Client: Which surface does this minibinder cover on its target, a Citrobacter HAD family hydrolase?

Target: MNIQISDNSYWVFDLDDTLYKEVDYRNSGFEFIRKEIIRLYQRDIIDLLVKYYDGHSKDIFSDIINLLGLPQTSKDQFIWMYRNHHPTITIDNDVLAILRYLKNTTRGVSILTDGRTITQRNKINALCLQEFTAYISEEFNNAEKPDPLRFELIQSFHSDCDYIYVGDNVNKDFITPNNLGWKTIGILDDGRNIHSQNKSISEQSRPHIWLQSILELKGIILC

Starting binder: MERDENGNVSTPQLIIAGFEYAKRKKAAGTLDRKEFMAFLSSQNKDIEPEVLALLEAAFENIKRQ

This is the structural model for those sequences.
Amino acid sequence: MNIQISDNSYWVFDLDDTLYKEVDYRNSGFEFIRKEIIRLYQRDIIDLLVKYYDGHSKDIFSDIINLLGLPQTSKDQFIWMYRNHHPTITIDNDVLAILRYLKNTTRGVSILTDGRTITQRNKINALCLQEFTAYISEEFNNAEKPDPLRFELIQSFHSDCDYIYVGDNVNKDFITPNNLGWKTIGILDDGRNIHSQNKSISEQSRPHIWLQSILELKGIILC
Amino acid sequence: MERDENGNVSTPQLIIAGFEYAKRKKAAGTLDRKEFMAFLSSQNKDIEPEVLALLEAAFENIKRQ
């Protein structure tokens, strides 16, 4: 299957591990928590973080609570700090240029992402993606992928387009757009994805094409 | 459905409600533009023009189905 660029295409992008790496959000959140624990308790959790990043901790928040001698009810407060921090993350300027080019030359560009409203909007703000309409699952009755609601809304708003979904997670990203007859593009894991990609799964869970990086869209779009 | 101090549902909730209303009325053979616009206004009195345009497009597309 080839992807033909036309002015009648409508492009929908996943956020996490597609436009930026979610591990950078995780690292940003734990650095924020580390700084707050130094400020509030005069303790440094760096050794816990190293252990967690090496895969030797199963529940970093419980480890923090135990280190600080805090009640288990404090765990939700640290989780809240993580989920609501203002992230120090960036998007590649070439990726942003691709999205802006598509927005100006096609039927449009939207972001479709599963997550909490404040969490995902903080990511969008930090990545300078505010100009793109975002379909965040929590804002749409928690209709997470593969629920068809947000895809069907896009089809109703922008009828008779050549719809394209770009994502990374073979367990949920491509099932609904494939069933709806969209073209689907997967971004291959460069080793930093949160979720593994098993390319031997069912046909409906696979994208029509794989790209080595999101930047390879540039070669498709600008030829 | 949560409403703000002006009695308005949020924009995403308006979108869902409008979409489901239009689909329900289409299935019943009673989808009408004037009634659709009245329904939207009953949910949110301060609809942004871009959102209204999207909902009007959704209405037309559902009606044609």

Consultant: It covers a helical face bearing the target's L149, E152, L153, S156 and F157, flanked by E139, F140 and N141 and by the loop containing S159. The binder meets it with helices 1 and 3. All structures and outcomes here are computed, not measured.

Client: The first candidate is F19Y. In binder helix 1, F19 rests against the target's L149, E152, L153 and S156.

Consultant: It ranks higher and becomes the running best. Y19 keeps the aromatic ring and adds a hydroxyl, but touches the same residues, so the contacts don't explain the gain.

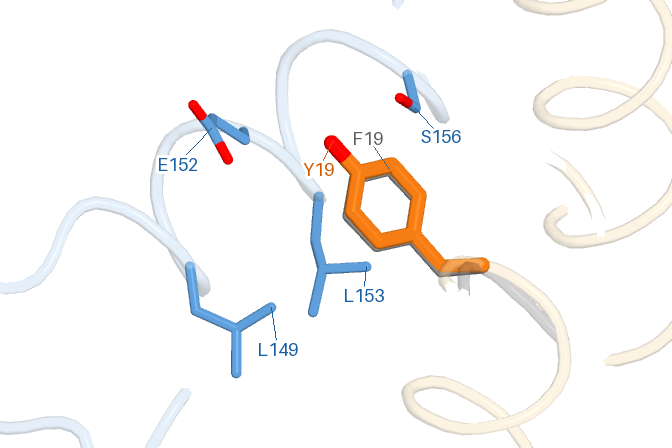
F19Y, with the old side chain gray, the new one orange, and target residues L149, E152, L153 and S156 blue. These views use one predicted model apiece and draw its polar contacts as dashes; the text counts only contacts that most of the models share.

Client: What about N6D, in a binder loop with no lasting target contact?

Consultant: It is predicted to be harmless, without benefit. D6 doesn't engage the target either, and the running best stays.

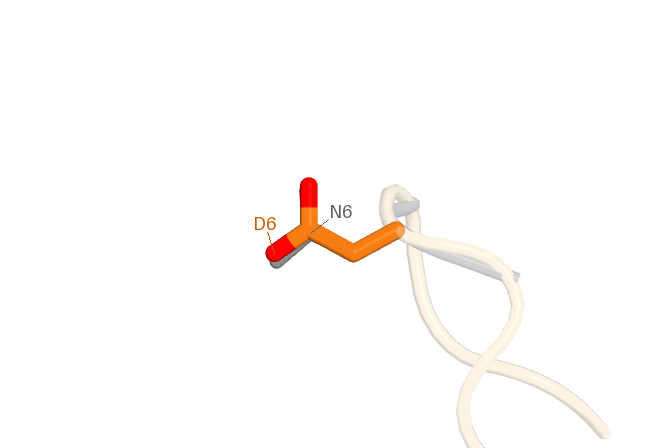
N6D, with no target residue near enough to draw.

Client: And Y19M, replacing the ring that lies on target L149, E152, L153 and S156?

Consultant: That candidate is predicted to bind far more weakly. M19 reaches only L153, and binder I16 loses target L149. A flexible chain probably cannot cover this face as a broad ring does.

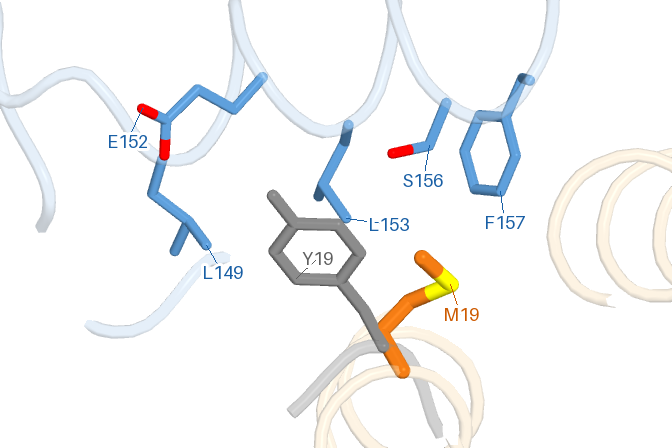
Y19M beside target L149, E152, L153, S156 and F157.

Client: Does Y19K suit those same neighbors?

Consultant: It ranks far lower, with no reliable placement on the target. Lysine could in principle pair with E152, but probably serves the two leucines poorly.

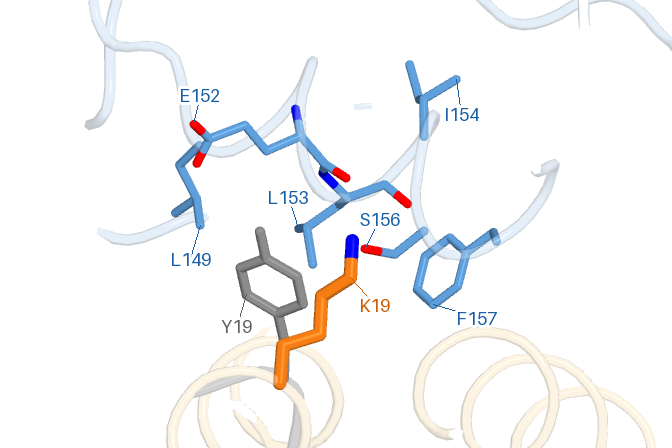
Y19K laid onto the earlier pose, near target L149, E152, L153 and S156.

Client: In binder helix 3, N61 touches target S159. What does N61F do?

Consultant: It is predicted to be helpful and joins F19Y in the running best. F61 contacts both S156 and S159, while binder A57 gains target F157. The larger ring may seat helix 3 more snugly.

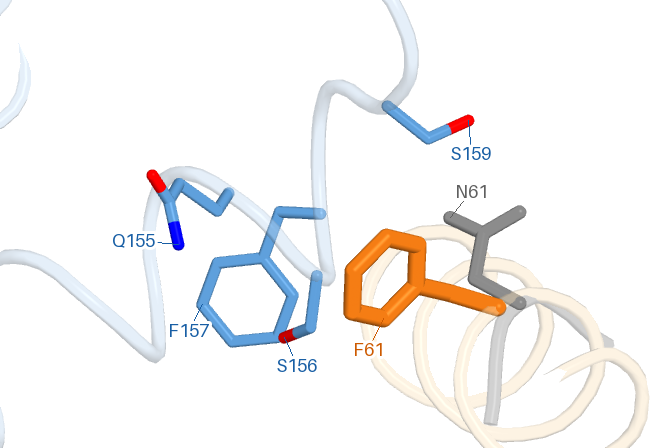
N61F with target Q155, S156, F157 and S159.

Client: Next is Y19N+E20L+L54K. Binder Y19 now touches target L149, L153 and S156, E20 grazes L149, and L54 leans on F157.

Consultant: Predicted binding is far worse, and no dependable pose emerges. Losing the ring is a plausible cause, but these replacements aren't separated here.

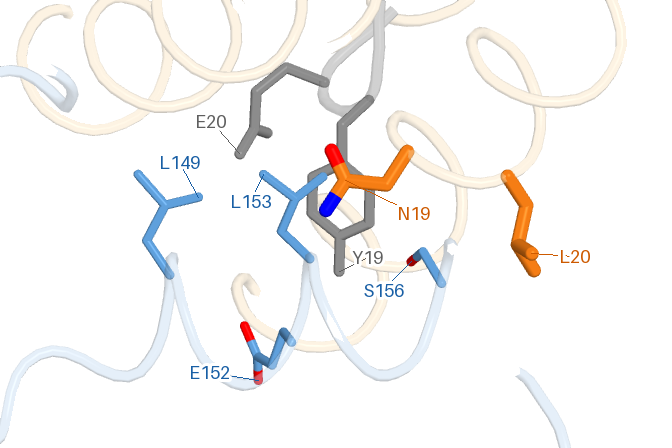
Y19N+E20L from this candidate, with target L149, E152, L153 and S156.

Client: How about F61R, where the binder's ring meets target S156 and S159?

Consultant: It is predicted to be very harmful. R61 touches both serines too, so the contacts leave the drop unexplained. Perhaps a flexible, charged side chain pays more to settle there and shed water.

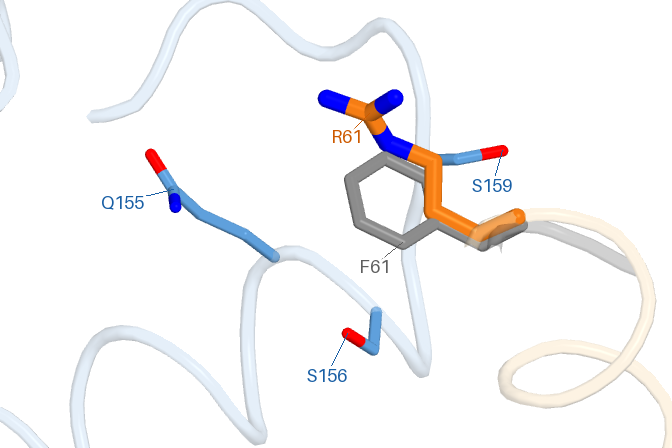
F61R near target Q155, S156 and S159.

Client: I16 in binder helix 1 sits against target F140 and L149. What happens with I16Y?

Consultant: The candidate ranks far lower. Y16 keeps L149 but trades F140 for N141. Binder F61 gains target Q155, yet hydrogen bonds from binder Q13 to N141 and binder R64 to S159 disappear. Tyrosine may be too bulky, shifting the interface.

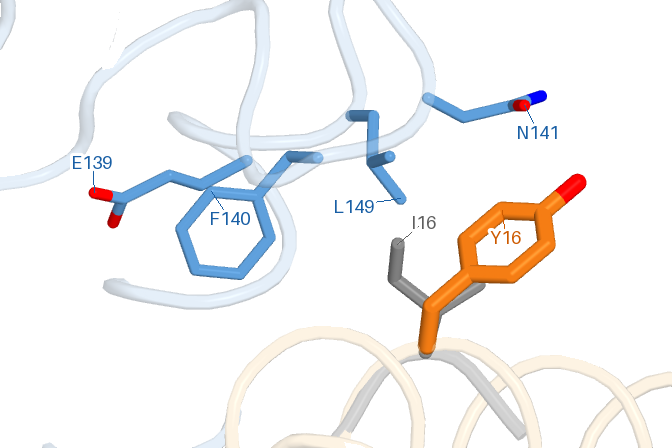
I16Y among target E139, F140, N141 and L149.

Client: And I16K+Y19Q+L55E? Binder I16 contacts target F140 and L149, Y19 covers L149, L153 and S156, and L55 in helix 3 just brushes F157.

Consultant: Much weaker binding is predicted, with no trustworthy bound arrangement. Putting polar groups against so much hydrophobic surface is probably costly, though no single replacement can be blamed.

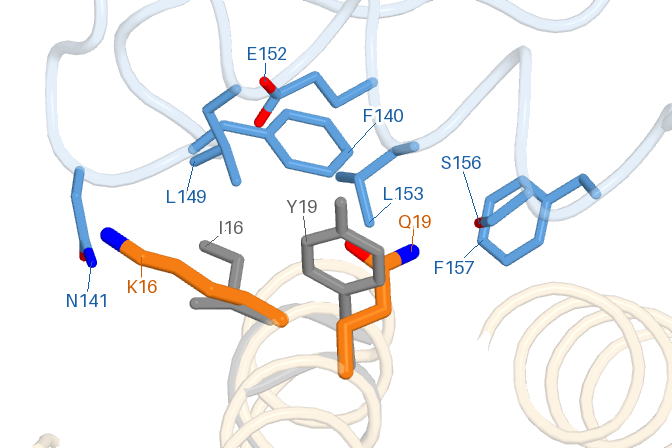
I16K+Y19Q from this candidate, laid onto the earlier pose near target F140, L149, L153 and S156.

Client: What of I16T+K23R+A57G? Binder I16 meets target F140 and L149, K23 in helix 1 skims E152, and A57 touches F157.

Consultant: Together they rank far lower. R23 forms a salt bridge with target E152, binder Y19 hydrogen-bonds to it, and binder I15 trades L153 for F140. However, T16 loses F140, G57 only grazes S156, and binder Q13 loses its bond to N141. The new polar contacts apparently cannot offset thinner packing, and glycine may loosen helix 3.

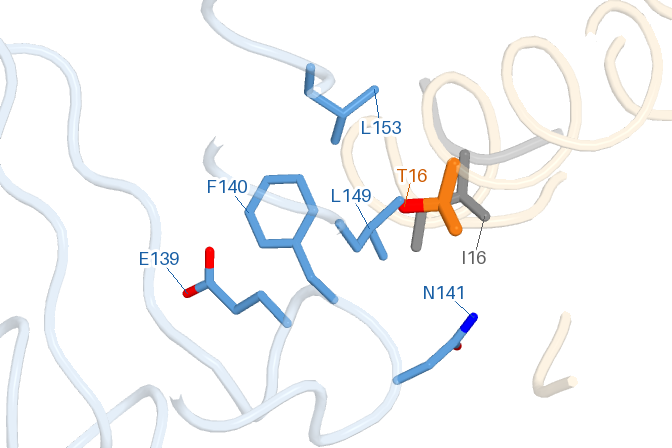
I16T from this candidate, with target E139, F140, N141, L149 and L153.

Client: Then comes N6D+I15Q+K63A. I15 in binder helix 1 lies against target L153 and F157, while N6 and helix 3's K63 make no stable contact.

Consultant: This candidate is predicted to bind more tightly, and all three replacements enter the running best. Q15 keeps only F157, D6 and A63 stay off the target, and binder Y19 loses L149. Those contacts don't account for the gain. N6D alone makes no difference in the earlier design, but the credit here can't be assigned.

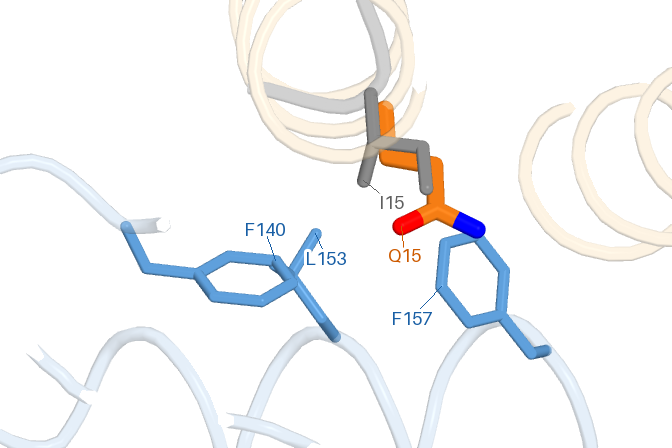
I15Q from this candidate, with target F140, L153 and F157.

Client: Binder Y19 now rests on target E152, L153 and S156. How does Y19N fare alone?

Consultant: It ranks far below the running best and has no convincing pose. Asparagine is probably too small and polar to stand in for the ring.

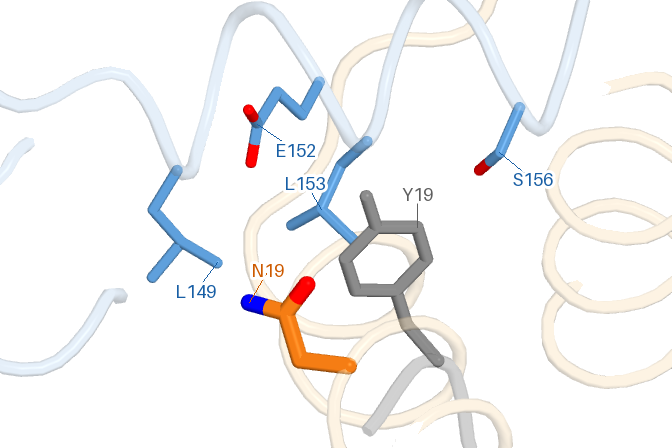
Y19N laid onto the earlier pose, beside target L149, E152, L153 and S156.

Client: And Y19L, offering those same residues a hydrophobic side chain?

Consultant: It too is predicted to bind much worse, with its placement uncertain. Hydrophobicity alone seems insufficient, which suggests that the flat aromatic shape matters.

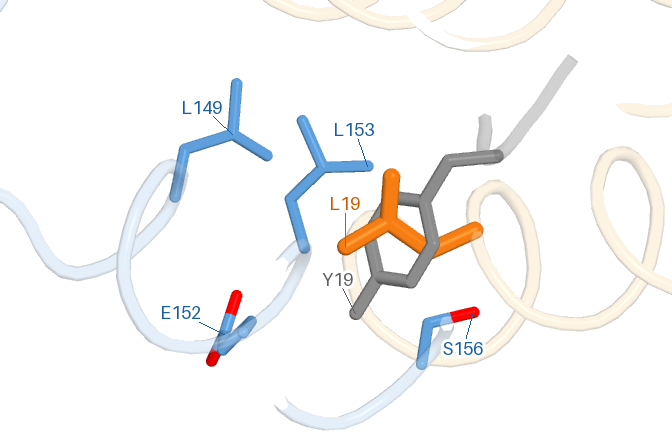
Y19L with target L149, E152, L153 and S156.

Client: What about L54K alone, where binder helix 3 leans on target F157?

Consultant: It ranks about the same and isn't carried forward. K54 still touches F157, probably through its hydrocarbon stem, leaving the charged tip in water.

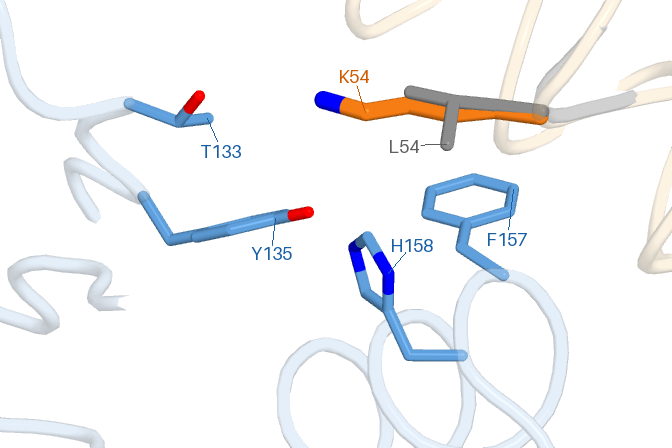
L54K near target T133, Y135, F157 and H158.

Client: P12 in binder helix 1 nestles against target E139 and F140. What does P12Y do?

Consultant: The replacement is predicted to be strongly harmful, leaving no credible docked structure. Tyrosine may not fit where compact proline does, or proline's rigid backbone may help shape the helix.

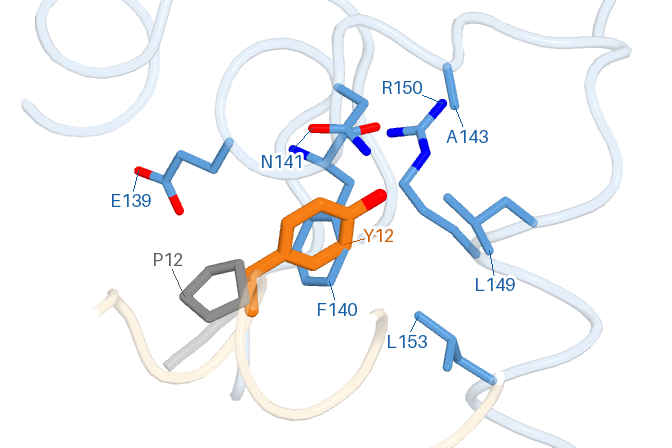
P12Y laid onto the earlier pose, near target E139, F140, N141 and L149.

Client: And Q15M? Binder Q15 touches target F157.

Consultant: Predicted binding is essentially unchanged, so Q15 stays. M15 reaches F140 as well as F157, suggesting that extra hydrophobic contact here buys little.

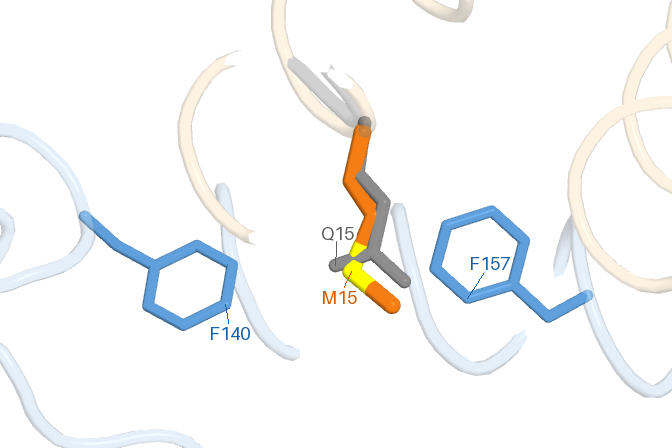
Q15M with target F140 and F157.

Client: Which design is best overall?

Consultant: The one carrying N6D+I15Q+F19Y+N61F+K63A. It ranks far higher than the start, and its interface is confidently predicted.

Final binder: MERDEDGNVSTPQLQIAGYEYAKRKKAAGTLDRKEFMAFLSSQNKDIEPEVLALLEAAFEFIARQ

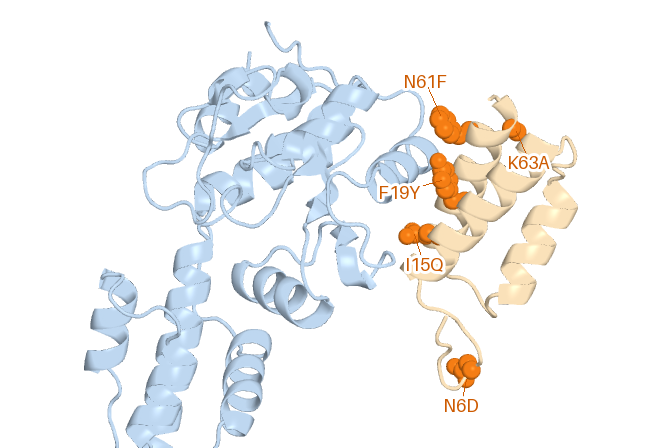
The final complex, with the target pale blue, the binder pale orange, and side chains that differ from the start as orange spheres.

Client: So what does this target want from a binder?

Consultant: The predictions favor two aromatic rings on the binder: Y19 over target E152, L153 and S156, and F61 against S156 and S159. They also favor compact P12 beside target E139 and F140, and branched, hydrophobic I16 on F140 and L149.

Binder residues 15, 54, 57 and 58 surround target F157. Position 15 accepts glutamine or methionine, and 54 leucine or lysine, while 57 and 58 are alanines, the latter sharing a backbone hydrogen bond with S156. At the edges, binder Q13 hydrogen-bonds to N141 and the E139 backbone, and binder R64 hydrogen-bonds to S159 and forms a salt bridge with D160, though no candidate replaces either.

The predictions argue against nonaromatic residues at 19, arginine at 61, and tyrosine at 12 or 16, and, less directly, against giving up central packing to gain polar contacts.